The target was a kinesin light chain from Didymodactylos carnosus.

Target sequence: MGDYSKALSYYEKARELQLKTLEPNHPSVATTYNNLGIVYSDMGDYSKALSYYEKTLELQLKTLGPNHPSVATTYNNLGNVYSDIGDCSKALSYYEKALAVMRISLPATHPSINACERAAADMSKKLMRRS

Starting nanobody sequence: QVQLVESGGGSVQAGGSLRLSCAASGSILNSKPIGWYRQAPGKQRELVAAIILYAGTEYADFVKGRFTISRDNAKNTVYLQMNSLKPEDTAVYYCKAIIFAGPGSLELYAYWGQGTQVTVSS

Backbone model:
């Protein structure tokens, strides 16, 4: 495990400053929420990771729209967290949402689509192995 | 309301063939994980074959190339072609699909058919 305390300190400080100085829907706020989601996910604090990714998604949907590539990235990150939790049903649901957005803006052979399809396939296998 | 209906079961001599069908209503099976399971008397239900979204098909080890799962999206139907049948293949065969619980839901649920009997005589 890496030293997450420095990264967490930096992003928490950035969040506090941005909330005092920027409008609530500023793109930098979504970026900071996403980075906090990543750090908490890497630490294994999935409750906080989900909370920050959901805040990220809410802002992105408001400011960028449902078909923006950043929305696909956030859906994929939510899928990864649910996969780590072992909630294969929710993981698959989020990977499918990510893929729907990616296919609008990326070629069918794009590495991000292939990686997300592999992740969805792994969840599907686990769900089908439940008798 | 989602419903899965199996058909095509019956009695056959060892070495024979059968084709099972699983027709869906109330939801479209395209892009959904779907598979066949079987339960012999006194045994636990076990996976036979599955279509895994984005990963093709998977088969239980005991199938050993004798069975083939396929899907006809125009008919909203999944098939299990069973060749070289053995008495130990005698079981009730079920299909299962993983489908969203409803509009706007993030929950996926398993739906099972009622089953179709396959009996293989030696």
């Amino acid at each position: 495990m890496g030293d997450y305390s420095k990264a967490l300190s930096y992003y928490e400080k950035a969040r506090e400053l941005q909330l005092k100085t920027l409008e609530p829907n500023h793109p930098s706020v979504a970026t900071t929420y996403n980075n906090l989601g990543i750090v908490y996910s890497d630490m294994g604090d999935y409750s906080k990771a989900l909370s920050y990714y959901e805040k990220t998604l809410e802002l992105q949907l408001k400011t960028l729209g449902p078909n923006h590539p950043s929305v696909a990235t956030t859906y994929n990150n939510l899928g990864n967290v649910y996969s780590d939790i072992g909630d294969c049903s929710k993981a698959l649901s989020y990977y499918e949402k990510a893929l729907a957005v990616m296919r609008i803006s990326l070629p069918a052979t794009h590495p991000s689509i292939n990686a997300c399809e592999r992740a969805a396939a792994d969840m599907s296998k686990k769900l089908m192995r439940r008798s | 309301q989602v419903q899965l209906v199996e058909s095509g079961g019956g009695s056959v001599q060892a070495g024979g063939s059968l084709r099972l069908s699983c027709a869906a209503s109330g939801s479209i099976l395209n892009s959904k994980p779907i598979g066949w399971y079987r339960q012999a008397p006194g045994k636990q239900r076990e996976l036979v074959a599955a279509i895994i979204l984005y990963a093709g098909t998977e088969y239980a080890d005991f199938v050993k190339g004798r069975f083939t799962i396929s899907r006809d999206n125009a008919k909203n139907t999944v098939y299990l072609q069973m060749n070289s049948l053995k008495p130990e293949d005698t079981a009730v065969y079920y299909c299962k699909a993983i489908i969203f619980a409803g509009p706007g839901s993030l929950e996926l649920y398993a739906y099972w058919g009622q089953g179709t009997q396959v009996t293989v005589s030696s």

All structures and outcomes here were computed, with each effect judged at the predicted binding interface rather than measured.

Applied to the starting design, K to Y at binder position 96 was predicted to disfavor binding. This CDR3 lysine had hydrogen-bonded to the backbone of target L127 and R130. The mutant could not be placed reliably, but a tyrosine probably could not replace a flexible amine serving several backbone oxygens. The starting design remained the running best.

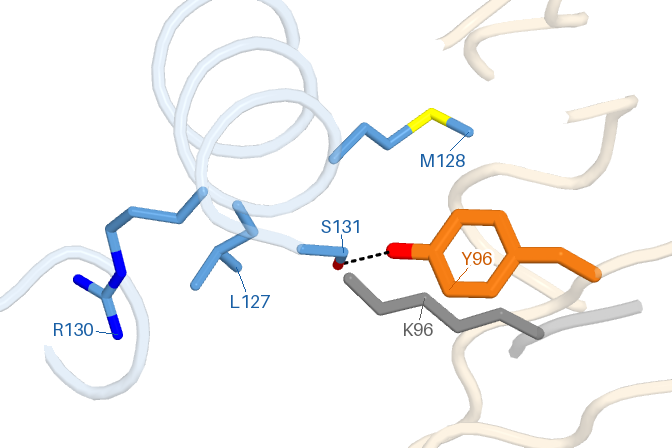
K (gray) to Y (orange) at binder position 96, with target L127, M128, R130 and S131 in blue. Throughout, dashed lines are the polar contacts of just the one model drawn; only those that persist from model to model count as bonds in the text.

Predicted affinity for the mutant with L to V at position 106 stayed about the same. In CDR3, leucine had rested against target Y94 and K97. The shorter valine kept Y94, lost K97 and formed a hydrogen bond from its backbone to target S93. The trade seemed even, and leucine was retained.

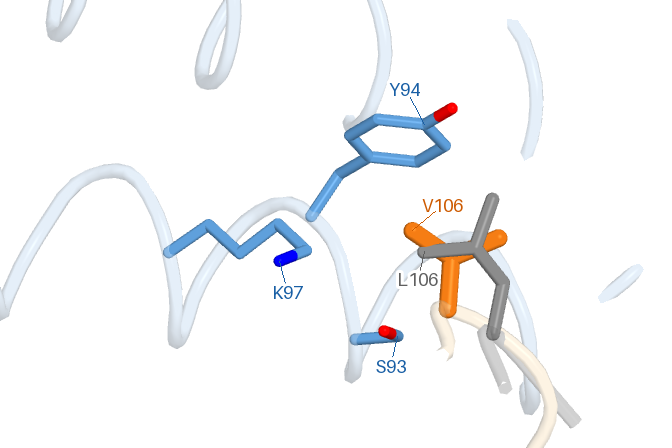
L to V at binder position 106, with target S93, Y94 and K97.

Taken on its own, P to A at position 33 appeared to favor binding in the model. The CDR1 proline had touched target S124 and M128, whereas alanine touched only M128. Next door, binder K32 gained packing against target L92 and E96 and a salt bridge to E96, although binder A50 lost target M128 and binder I52 lost both S124 and M128. Removing the rigid proline may have let the loop settle toward E96. This mutant became the running best.

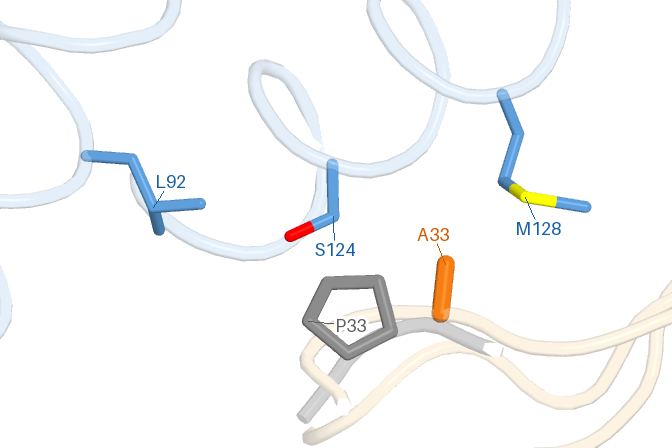
P to A at binder position 33, with target L92, S124 and M128.

Applied to the running best, I to H at position 52 strongly disfavored predicted binding. The CDR2 isoleucine had lain against A121 and K125 on a target helix. No dependable arrangement emerged for the mutant, so a mismatch between the polar ring and those residues' hydrocarbon surfaces was only an inference. Isoleucine stayed.

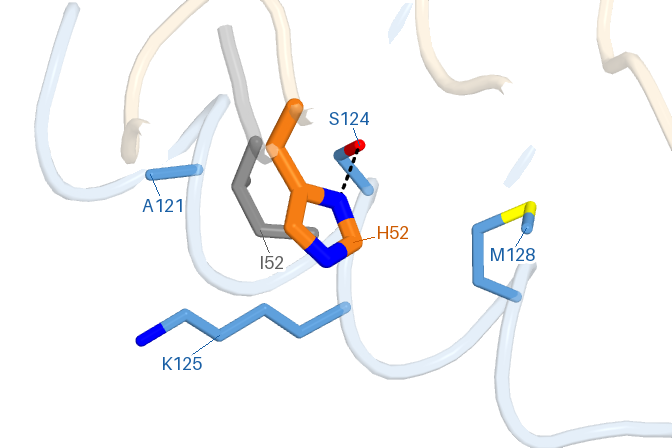
I to H at binder position 52, with target A121, S124, K125 and M128.

Predicted affinity for the mutant with A to I at position 33 fell sharply. Alanine had sat against target M128, and with isoleucine the complex could not be modelled with confidence. A bulky, branched side chain plausibly crowded a spot where a methyl group sufficed, and the change was dropped.

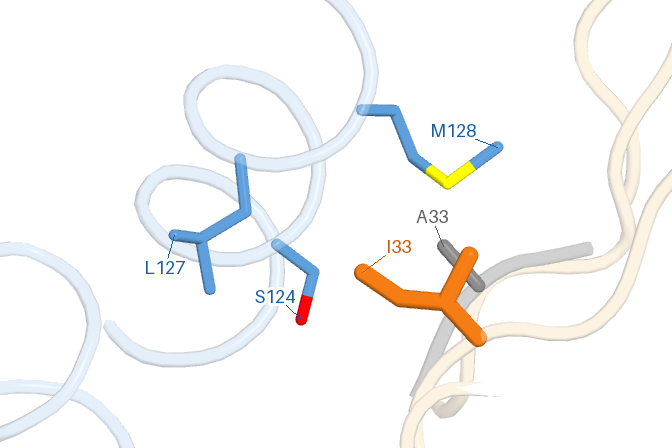
A to I at binder position 33, with target S124, L127 and M128.

Taken together, L to R at position 53 and L to I at position 108 appeared to favor modelled binding. In CDR2, L53 had only grazed target E96 and A121, and arginine just brushed A121. In CDR3, L108 had contacted target S89, L92 and L127, while isoleucine kept only L92. Elsewhere, binder Y37 gained a hydrogen bond to the backbone of target R129, and binder I52 regained target M128. The benefit may have come from this reseating, but the mutant did not separate the two changes. Both were carried forward.

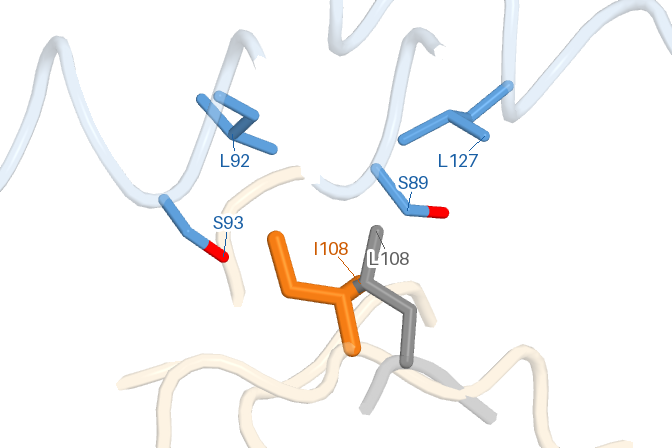
L to I at binder position 108, with target S89, L92, S93 and L127.

Introduced into the running best, I to L at position 98 was predicted to disfavor binding. Either side chain at this CDR3 site met target L127 and M128. However, binder Y37 and K96 lost hydrogen bonds to the backbone of target R129 and M128, respectively, and binder E58 lost its salt bridge to R129. Binder L106 gained contact with target Y94. Moving the branch point apparently disturbed the surrounding polar contacts, and isoleucine was kept.

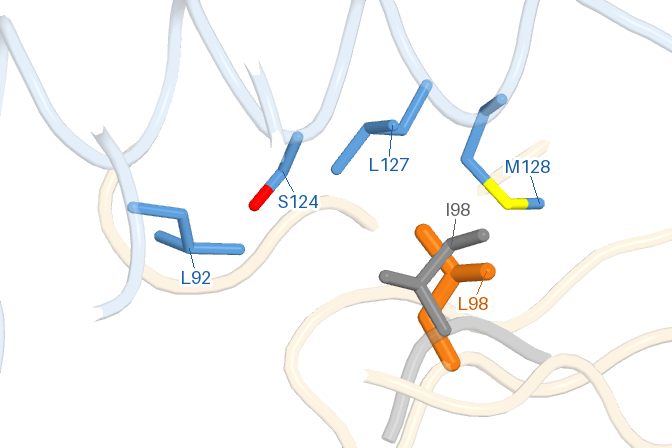
I to L at binder position 98, with target L92, S124, L127 and M128.

Predicted affinity for the mutant with K to N at position 32 went up. Asparagine kept the CDR1 contact with target L92 and replaced lysine's packing and salt bridge at target E96 with a hydrogen bond. Binder R53 now formed a salt bridge to E96. A short, neutral donor probably let both residues share the carboxylate without competing positive charges. This became the running best.

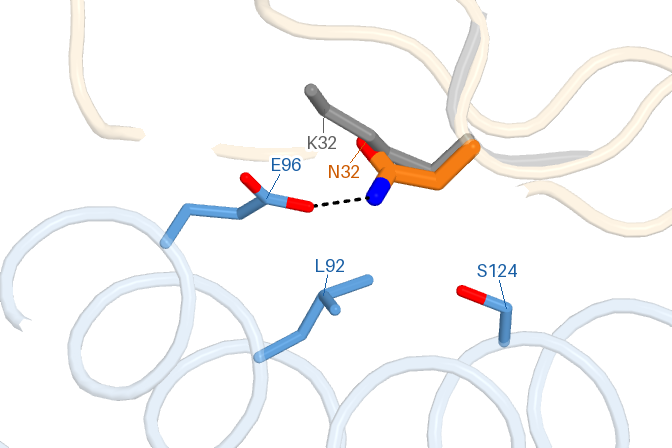
K to N at binder position 32, with target L92, E96 and S124.

As a pair, A to F at position 33 and I to L at position 108 appeared to disfavor binding strongly in the model. Phenylalanine still touched target M128, while position 108 moved from target L92 to S89. Binder A50 lost M128, and binder Y37 and K96 lost hydrogen bonds to the backbone of target R129 and L127. The backbone of binder G104 gained one to target K97, but binder R53 came near the like charge of target R103. Crowding by the ring would fit the earlier isoleucine result at position 33, though either change could have contributed. Neither was kept.

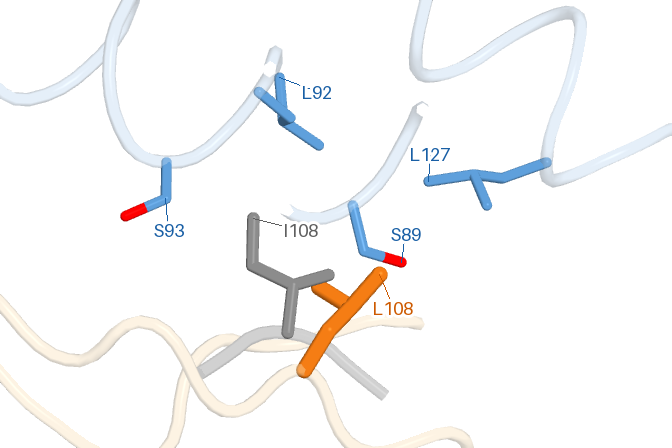
I to L at binder position 108, with target S89, L92, S93 and L127.

Applied to the running best, G to P at position 35 and I to L at position 52 disfavored predicted binding. In CDR1, proline pressed against target M128, which glycine had scarcely reached, while position 52 exchanged target A121 for S124. Binder A33 lost M128, the hydrogen bonds from binder Y37 to target R129 and binder K96 to target L127 disappeared, and binder R53 approached target R103. New hydrogen bonds from binder Y54 to R103 and binder K96 to target S131 seemingly did not compensate. The changes could not be judged separately, and both were discarded.

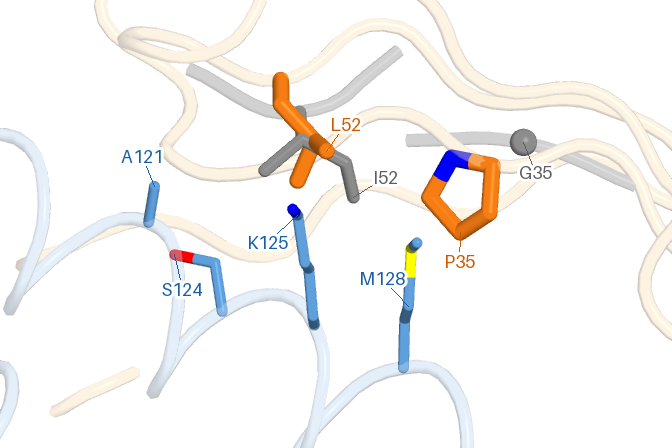
I to L at binder position 52 and G to P at position 35, with target A121, S124, K125 and M128.

Predicted affinity for the mutant with R to Y at position 53 dropped steeply. Arginine had formed a salt bridge with target E96, whereas tyrosine found no lasting contact with the target. Losing the charge pair was the likely cause, and arginine stayed.

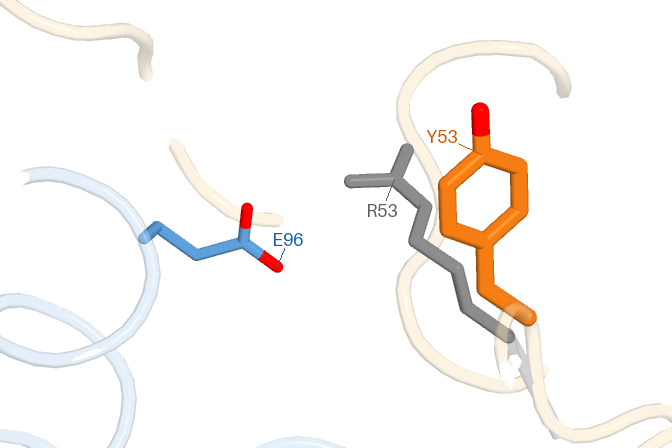
R to Y at binder position 53, with target E96.

Taken on its own, I to L at position 108 appeared to disfavor modelled binding. Leucine touched target S89 as well as L92, and binder Y37, I52 and F100 gained packing. Yet binder A50 lost target M128, and binder Y37 and K96 lost hydrogen bonds to the backbone of target R129 and M128. Those contacts seemed to matter more than the added packing, and isoleucine was retained. The decline was milder than when F33 accompanied it, suggesting that phenylalanine had carried its own cost.

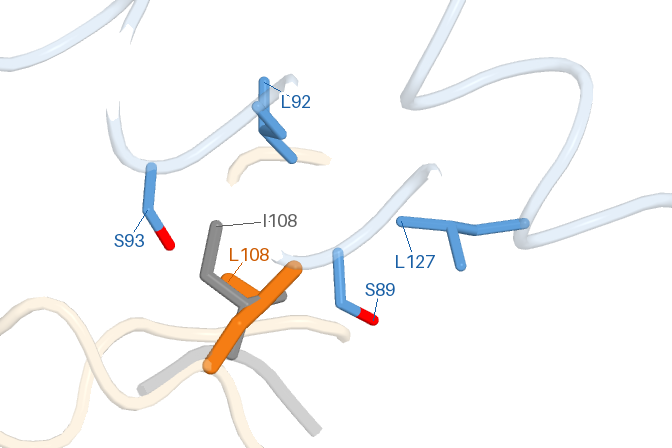
I to L at binder position 108, with target S89, L92, S93 and L127.

Made in the running best, N to R at position 32 was predicted to disfavor binding strongly. In place of asparagine's hydrogen bond to target E96, arginine formed salt bridges to target E96 and E117, but it also lay close to target R103. Binder Y54 lost its packing against E96, and binder L47 and A50 lost target M128, although binder Y37 gained it. Repulsion and bulk probably outweighed the salt bridges, in keeping with lysine also trailing asparagine here. The change was dropped.

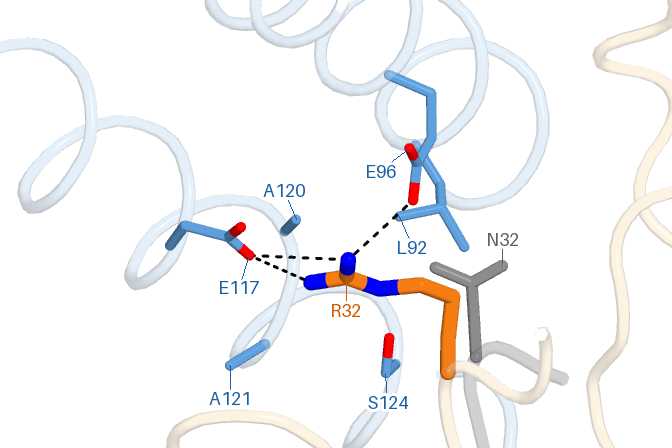
N to R at binder position 32, with target L92, E96, E117, A120, A121 and S124.

Predicted affinity for the mutant with I to T at position 108 was essentially unchanged. Threonine gave up target L92 but touched target S89 and hydrogen-bonded to S89 and S93, while binder Y54 gained a hydrogen bond to target R103. Polar contacts apparently replaced the hydrophobic one. Threonine and isoleucine, unlike leucine, branch at the beta carbon, so shape may also have mattered. Isoleucine stayed.

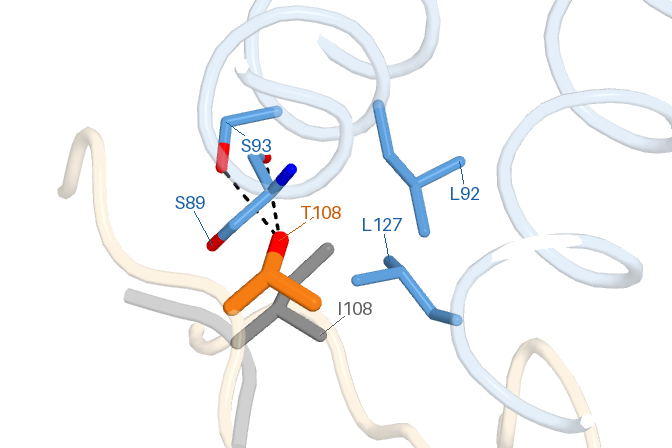
I to T at binder position 108, with target S89, L92, S93 and L127.

By itself, A to L at position 50 appeared binding-neutral in the model. Both residues at this CDR2 site contacted target M128. Binder L47 shifted from M128 to target R129, while binder Y37 and I52 gained packing against target M128 and S124. Binder Y37 and K96 lost hydrogen bonds to the backbone of target R129 and L127. Gains and losses presumably cancelled, and alanine was kept.

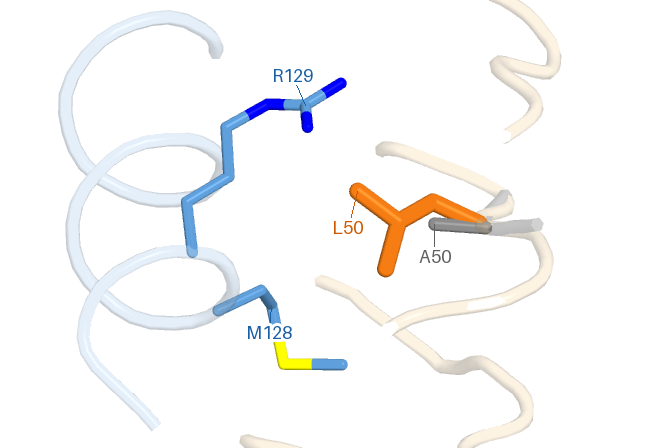
A to L at binder position 50, with target M128 and R129.

The best design overall carried K to N at position 32, P to A at position 33, L to R at position 53 and L to I at position 108. Its predicted binding was far better than that of the start, and its interface was modelled with confidence.

Final sequence: QVQLVESGGGSVQAGGSLRLSCAASGSILNSNAIGWYRQAPGKQRELVAAIIRYAGTEYADFVKGRFTISRDNAKNTVYLQMNSLKPEDTAVYYCKAIIFAGPGSLEIYAYWGQGTQVTVSS

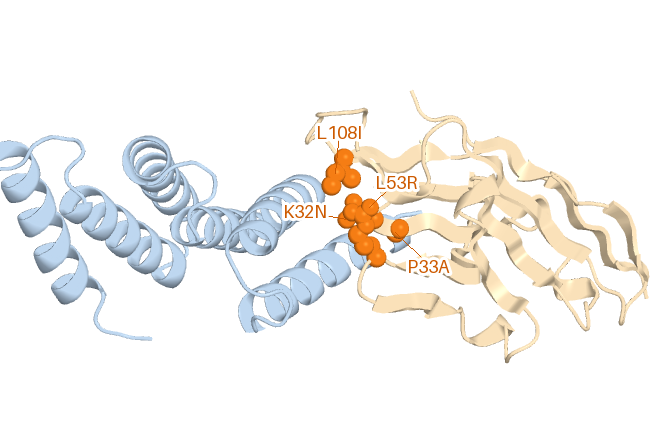
The final complex, with the target pale blue, the binder pale orange and side chains differing from the start as orange spheres.

The predictions favored a binder that surrounded target M128 with hydrophobic side chains: a small A33, isoleucines at 52 and 98, and L47 and A50, the last of which tolerated leucine. Around this patch, they favored donors at binder Y37 and K96 for the target backbone from L127 to R130, where the helix ended, while the acidic binder E58 paired with target K125 and R129. At target E96, they favored a neutral N32 and a positive R53, alongside the hydrogen-bonding ring of binder Y54. Position 108 did best with a beta-branched residue, and 106 accepted leucine or valine. The predictions argued against proline or bulk at 33, long positive side chains at 32, histidine at 52, tyrosine at 53 or 96, and leucine at 98 or 108.